Interviewer: The target is a plasmid stabilization protein from Burkholderiaceae, possibly a single domain of it: MKSVILGPAKSDLQDLRRYIINKFGNKTWLETRSKIQQSIKQVEDFPLKGSNPPELIDFQPTKYYQVISGMNRIIYQIANDTIYIHIISDTRRDLKAILAKRLLRT

The starting binder is: MDEIFKRAEEYAEKLESMELTPREARRAYREMKRIVRAYLRENGLDEDDEELIDQVMIPVYFALLDKGPNPEEDDDDQ

Computed backbone of the complex, before any changes:
């Protein structure tokens, strides 16, 4: 199965790069990027291995999946044999706040 | 379709080994997209299938994230 990284998730990657380089340096960013790329590849190989984000269980229990990639998580949806990557964020960030801003489009 | 995915992966590996300015990186991204669209057209596929193009371009996109002092310049990535 193949992935599409949605525009907001691309912005997440750019924000994460800026944050990590400034806080921890370039070496840490390269390790983080590599882990994220590997995690996306693993999701492509095993799309249903992800768990449901606990923050969304009561609202949309099967719509979104998450996988942990180091200190980050990748939130994705599966539709039409395609993986749609919606969010890439530090696991300590408030996922409900991010989701309220991005996924309430209907 | 495996051919164009493999070609994009190989191009990304090449880009990772290169020292590129942000402008050169944006040009490389656009060039690879053009190649992907030409491949789709030549194989009777929809050259405007932006989802498929984005799928192929993922490794090139990640390679670009490494290349510049201006990581927020993403007009090539949007």
């Amino acid at each position: 199965m193949k992935s599409v990284i949605l525009g907001p998730a691309k912005s997440d990657l750019q924000d994460l790069r800026r944050y990590i380089i400034n806080k921890f340096g370039n070496k840490t960013w390269l390790e983080t990027r590599s882990k994220i790329q590997q995690s996306i590849k693993q999701v492509e190989d095993f799309p249903l291995k992800g768990s449901n984000p606990p923050e969304l269980i009561d609202f949309q229990p099967t719509k979104y999946y998450q996988v942990i990639s180091g200190m980050n998580r990748i939130i994705y949806q599966i539709a039409n044999d395609t993986i749609y990557i919606h969010i890439i964020s530090d696991t300590r960030r408030d996922l409900k706040a991010i989701l309220a801003k991005r996924l309430l489009r209907t | 379709m495996d051919e164009i995915f493999k070609r994009a992966e190989e191009y990304a590996e090449k880009l990772e080994s290169m020292e590129l300015t942000p402008r050169e990186a944006r040009r490389a991204y656009r060039e690879m997209k053009r190649i992907v669209r030409a491949y789709l057209r030549e194989n009777g596929l929809d050259e405007d299938d932006e989802e498929l193009i984005d799928q192929v371009m993922i490794p090139v996109y990640f390679a670009l994230l490494d290349k510049g002092p201006n990581p927020e310049e993403d007009d090539d990535d949007q």

Designer: All structures and binding effects here are computational predictions, not experimental measurements.

Interviewer: The first mutant changes the binder with Y29L and I58M. What do the original residues touch?

Designer: Y29 has no steady contact, while I58 rests on the target's S3 and I5. The mutant ranks worse, so the parent sequence stays. M58 keeps the target's I5 but trades S3 for I40. Flexible methionine may fit less snugly, though Y29L could also contribute.

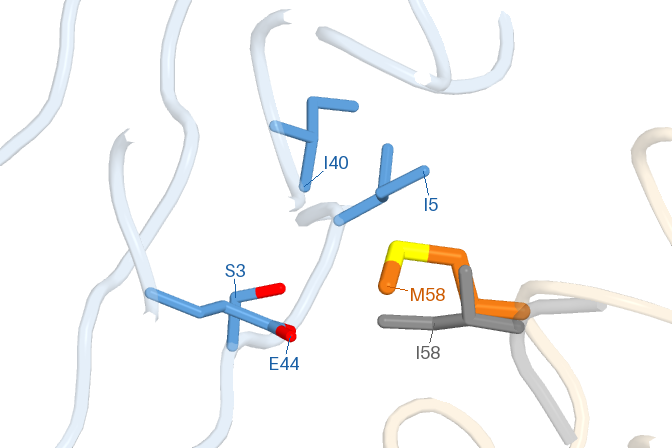
I58M near target S3, I5, I40 and E44, with the old side chain gray, the new one orange and target residues blue. Only one of the repeated predictions is pictured each time, with dashes for its possible hydrogen bonds; a bond that most other predictions lack is treated as absent in the text.

Interviewer: What about F5Y with Y29D?

Designer: F5, in the binder's first helix, packs against the target's K2, and Y29 makes no lasting contact. The ranking is essentially unchanged, and neither change is kept. Y5 still meets K2, suggesting room for the hydroxyl, and the binder's Y61 picks up target L13.

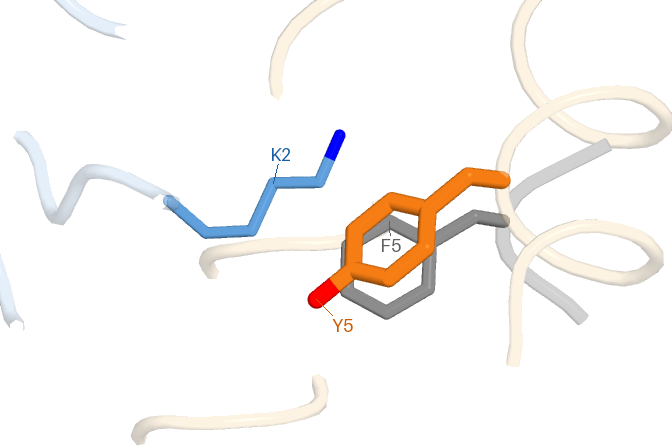
F5Y beside target K2.

Interviewer: And F5Y, Y61R and D66P together?

Designer: Besides F5's contact with target K2, this involves two helix 3 residues: Y61 packs on target K10 and hydrogen-bonds to its backbone, and D66 forms a salt bridge with target R33. The combination is predicted to destabilize the complex severely, and no reliable pose emerges. Proline removes the charge and can disrupt a helix, while arginine might repel K10.

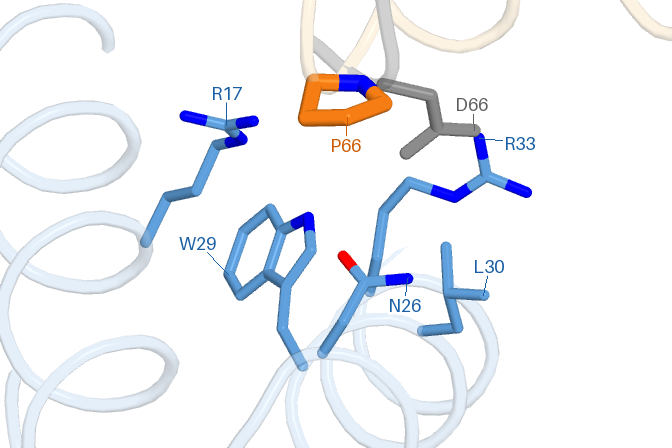
D66P laid onto the parent's pose, near target R17, W29 and R33.

Interviewer: How do L65W and P71H fare?

Designer: L65 sits against the target's L13 and W29, with a backbone hydrogen bond to R17; P71, in a loop, grazes target Q14. This mutant is expected to be a weaker binder. Its placement is uncertain, so crowding by tryptophan is only a guess.

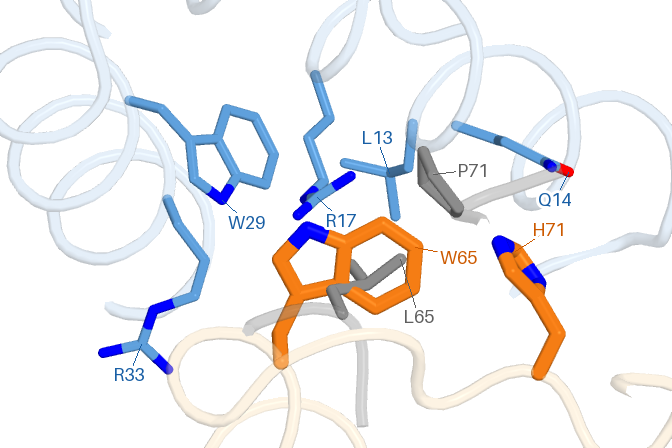
L65W and P71H with target L13, Q14, R17, W29 and R33.

Interviewer: Suppose F5T accompanies D66P.

Designer: That replaces the ring on target K2 and the acid paired with target R33. It ranks far worse, again without a dependable pose. D66P is common to both large losses, making it the suspect, although it never appears alone.

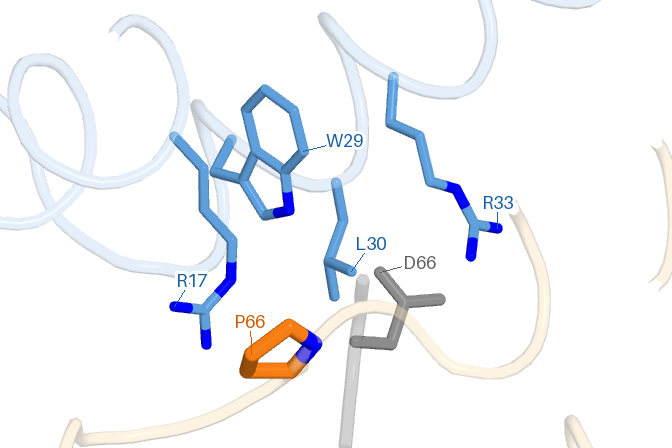
D66P superimposed on the parent's pose beside target R17, W29, L30 and R33.

Interviewer: What happens with I58L and G68S?

Designer: I58 lies on the target's S3 and I5, and the loop residue G68 brushes its R17. The pair is predicted to stabilize the complex and becomes the parent sequence. L58 packs on I5, and S68 still only brushes R17. The binder's Q55 gains a hydrogen bond to target T82 and its P69 settles against R17, though its F62 loses a backbone hydrogen bond to target R33. Leucine suits helices better than isoleucine, which may help, but either change could be responsible.

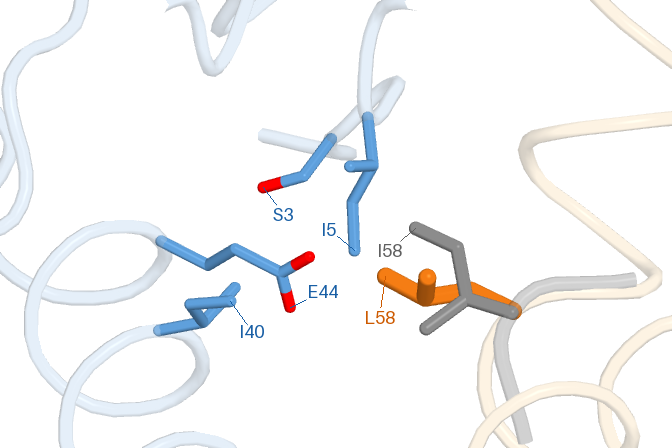
I58L among target S3, I5, I40 and E44.

Interviewer: Next come Y61W and L65M.

Designer: Y61 leans on target K10; L65 touches target L13 and W29 and has the backbone bond to R17. The mutant is expected to be a stronger binder, and both changes carry forward. W61 spans the target's I5, K10 and L13. M65 adds packing on Q14 and R33, and its backbone bond is now to Q14. The binder's D66 gains a salt bridge to R17, and F62 recovers its backbone bond, although some packing on target V4 and L30 disappears. A broader ring and a pliable chain probably cover this surface better.

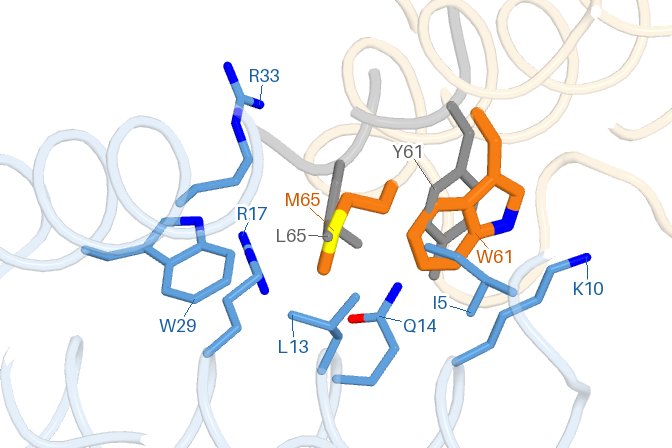
Y61W and L65M against target I5, K10, L13, Q14 and W29.

Interviewer: What about tryptophans through Q55W and D66W?

Designer: Q55 packs on target K2 and hydrogen-bonds to T82. D66 now bridges the target's R17 and R33, and both packs against and hydrogen-bonds to W29. Replacing them ranks much worse, leaving no trustworthy pose. Bulky rings probably cannot substitute for those polar interactions.

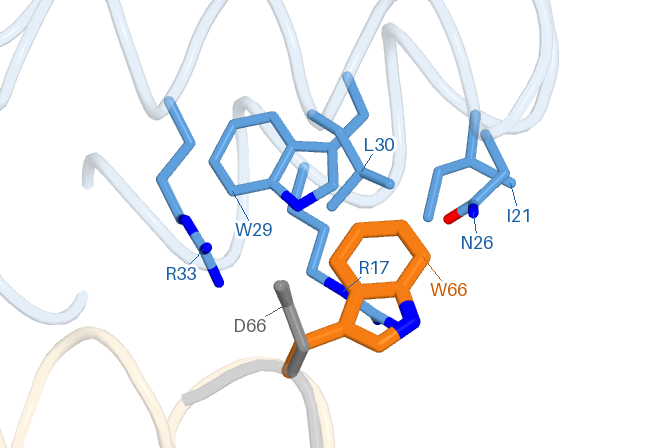
D66W laid onto the parent's pose, near target R17, W29 and R33.

Interviewer: And E16D, E51D and E73A?

Designer: E16 forms a salt bridge with target R33, E51 packs on and hydrogen-bonds to target Y84, and E73 has no steady partner. This one ranks better and is the new parent sequence. Both shorter acids keep their interactions, A73 stays free, and the binder's M65 loses its packing on R33. The contacts don't explain the gain.

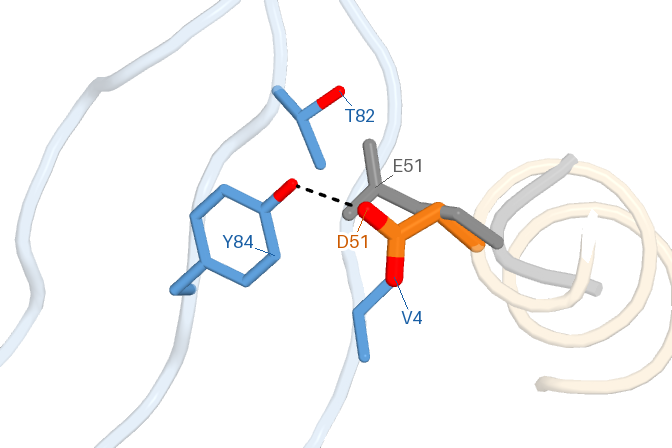
E51D near target V4, T82 and Y84.

Interviewer: How does Q55Y with D66M do?

Designer: Q55 holds the target's K2 and T82, and D66 its R17, W29 and R33. A much weaker binder is expected, with no clear docking arrangement. Methionine cannot pair with the arginines, a plausible cause, though tyrosine may add to the loss.

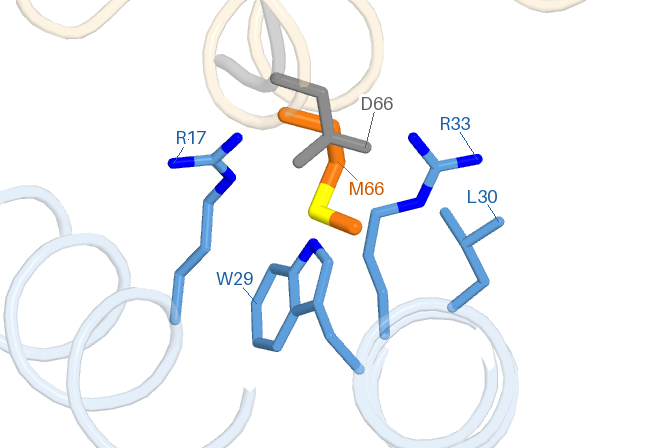
D66M superimposed on the parent's pose beside target R17, W29, L30 and R33.

Interviewer: Take D66Y and E72G.

Designer: D66 sits between the target's arginines, and the loop residue E72 packs and forms a salt bridge with target K10. The predicted destabilization is large. Y66 hydrogen-bonds to target N26 and packs on N26, W29 and L30, G72 has no stable contact, and the binder's M65 loses its backbone bond to Q14. The new packing apparently cannot repay the lost salt bridges.

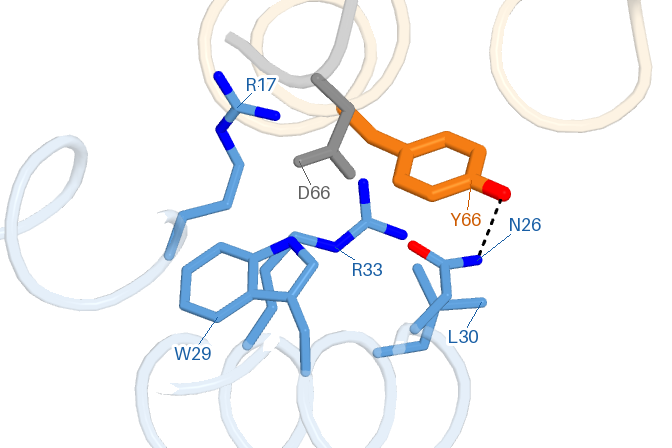
D66Y among target R17, N26, W29, L30 and R33.

Interviewer: F62Y and D66E are chemically close to the originals. What happens?

Designer: F62 nestles among the target's I5, L13, R33, I36, Q37 and I40, while D66 bridges R17 and R33. The mutant ranks far worse. E66 keeps both salt bridges, but Y62 loses L13, I36 and I40, and the binder's L58 and W61 lose target S3 and I5, respectively. The hydroxyl may be unwelcome in this hydrophobic pocket, though the longer acid could also shift the helix.

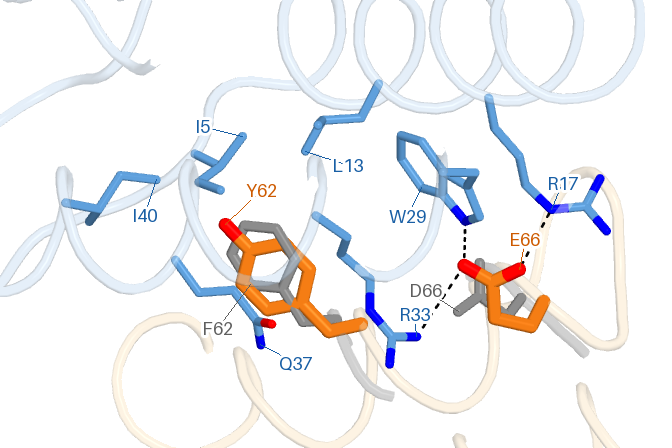
F62Y and D66E with target I5, L13, R17, R33, Q37 and I40.

Interviewer: What of D51S, L58M and S68R?

Designer: D51 hydrogen-bonds to target Y84, L58 covers target S3 and I5, and S68 skims target Q14. Together the changes are predicted to destabilize the complex. S51 loses the hydrogen bond, M58 again swaps S3 for I40, and R68 finds no partner. The binder's E72 also loses its salt bridge to K10. Weakened polar contacts at both ends of helix 3 may be the reason.

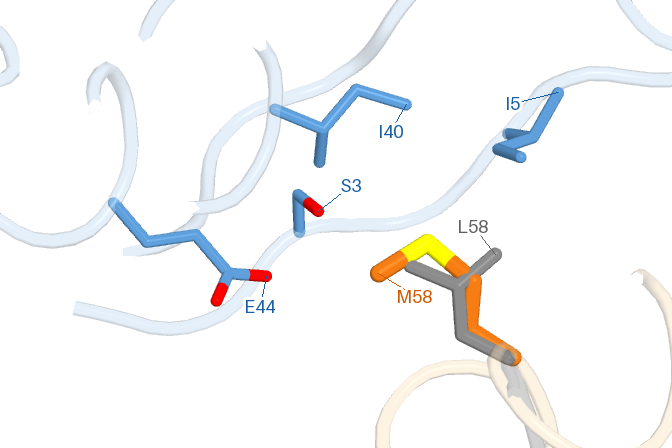
L58M near target S3, I5, I40 and E44.

Interviewer: And E13A, D48N and D54L?

Designer: The binder's E13 and D48 have no steady contacts, and D54 rests on target V4. Predicted stability is about the same, so the parent sequence stands. L54 still touches V4 and the others remain free, suggesting these charges matter little.

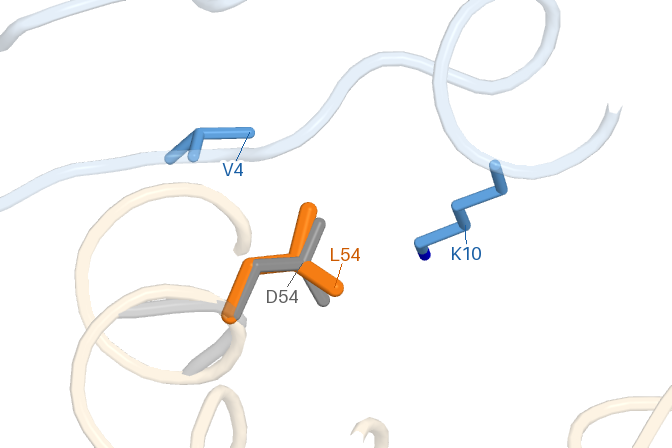
D54L beside target V4 and K10.

Interviewer: What if L58F and F62L exchange the ring and the leucine?

Designer: L58 lies on target S3 and I5, and F62 fills the adjacent hydrophobic pocket. The exchange is expected to give a far weaker binder. F58 reaches the target's I5, L13 and I40, but L62 retains only R33 and Q37, and the binder's Q55 loses its bond to T82. The ring seems to serve better from position 62.

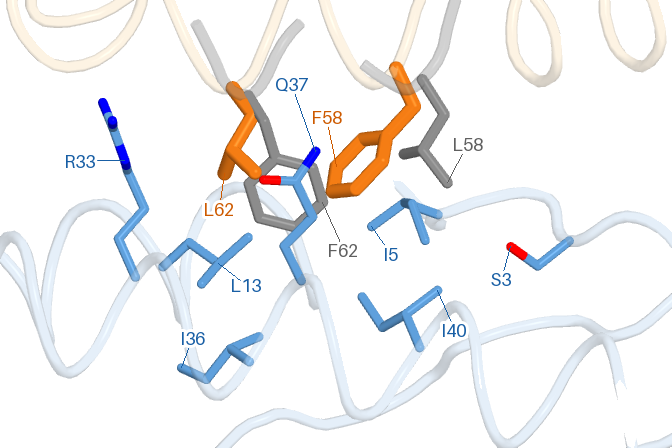
L58F and F62L among target S3, I5, L13, R33, I36, Q37 and I40.

Interviewer: How about D16G with L58D?

Designer: D16 pairs with target R33, and L58 packs on target S3 and I5. This ranks much worse, and the binder docks differently. G16 makes no steady contact, while D58 takes up the target's R17, R33 and W29, formerly the partners of D66. An acid probably suits that basic site better than the surface around I5.

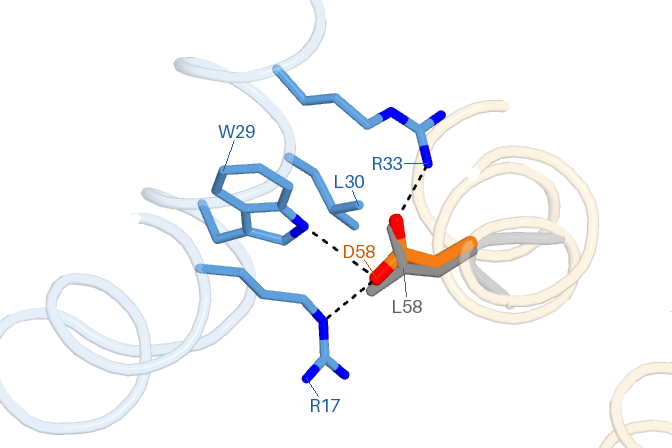
L58D near target R17, W29, L30 and R33, with the old binder laid onto the new pose.

Interviewer: Consider Q55L and E72D.

Designer: Q55 contacts target K2 and hydrogen-bonds to T82; E72 packs and pairs with target K10. The complex is predicted to be greatly destabilized. L55 packs on the target's K2, S3 and V4 without the hydrogen bond, and the binder's D51 loses Y84. D72 keeps the salt bridge but not the packing. The polar links to the target's strands may matter more than added hydrophobic contact.

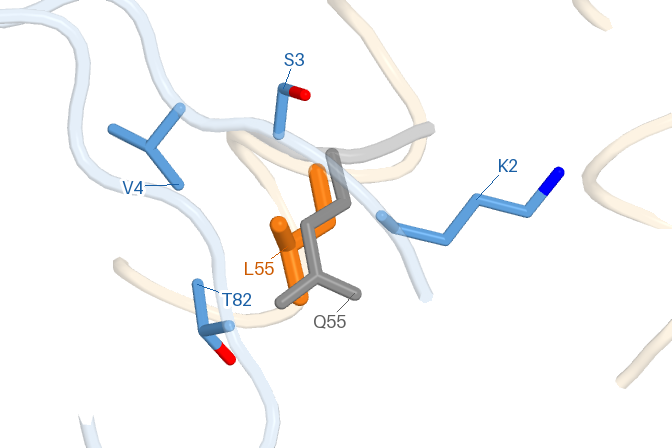
Q55L against target K2, S3, V4 and T82.

Interviewer: What do F5I and A63H do?

Designer: F5 packs on target K2, and A63 just grazes target R33. The mutant ranks far worse. Yet the new isoleucine still meets K2, H63 hardly touches R33, and the binder's D66 adds packing on R33. The contacts leave this loss unexplained.

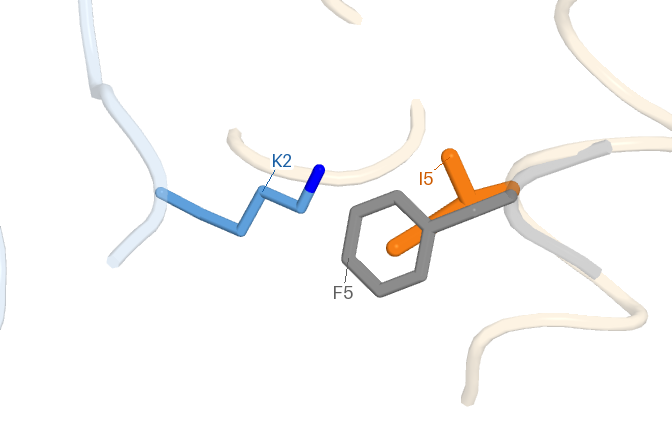
F5I beside target K2.

Interviewer: And L58K, M65E and D66S?

Designer: L58 covers target S3 and I5; M65 lies across target L13, Q14, R17 and W29; D66 bridges R17 and R33. The expected result is a much weaker binder. K58 gains a salt bridge to target E44, but E65 packs only on Q14, and S66 offers hydrogen bonds in place of salt bridges. The binder's W61 and F62 also lose some packing. One new charge pair evidently cannot offset all that.

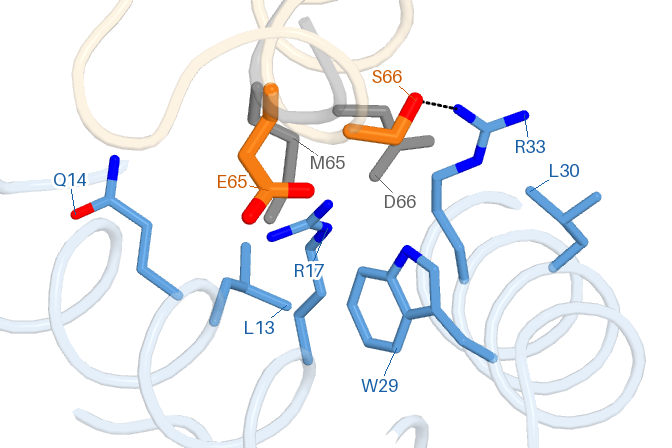
M65E and D66S among target L13, Q14, R17, W29 and R33.

Interviewer: Which design comes out best overall?

Designer: The one carrying E16D, E51D, I58L, Y61W, L65M, G68S and E73A. It ranks far better than the start, with a confidently predicted interface.

Its sequence is: MDEIFKRAEEYAEKLDSMELTPREARRAYREMKRIVRAYLRENGLDEDDEDLIDQVMLPVWFALMDKSPNPEADDDDQ

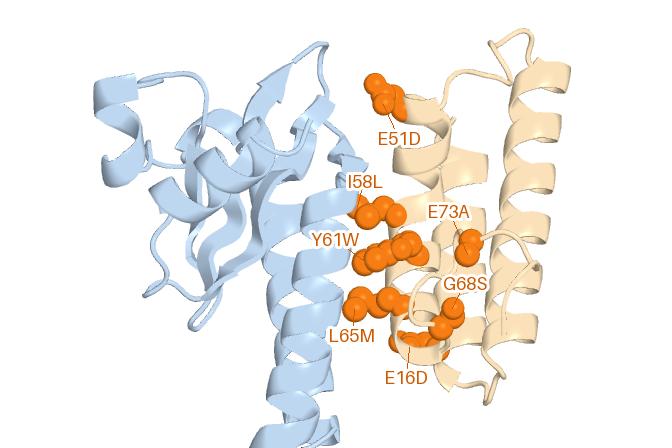
The final complex, with the target pale blue, the binder pale orange and side chains that differ from the start as orange spheres.

Interviewer: So what does this target want from a binder?

Designer: The predictions favor a hydrophobic stripe along the binder's helix 3: leucine at 58 on target S3 and I5, tryptophan at 61 over I5, K10 and L13, phenylalanine at 62 in the pocket including I36 and I40, and methionine at 65 between L13 and W29.

Around it they favor polar anchors: aspartate at 66 for the target's R17 and R33, an acid at 16 for R33, glutamate at 72 for K10, and aspartate at 51 and glutamine at 55 for Y84 and T82. An aromatic ring at binder position 5 suits target K2.

They disfavor charges in the stripe, replacing F62 or Q55, and every substitution tried for D66, even glutamate. Since the changes come in combinations, each individual preference remains an inference.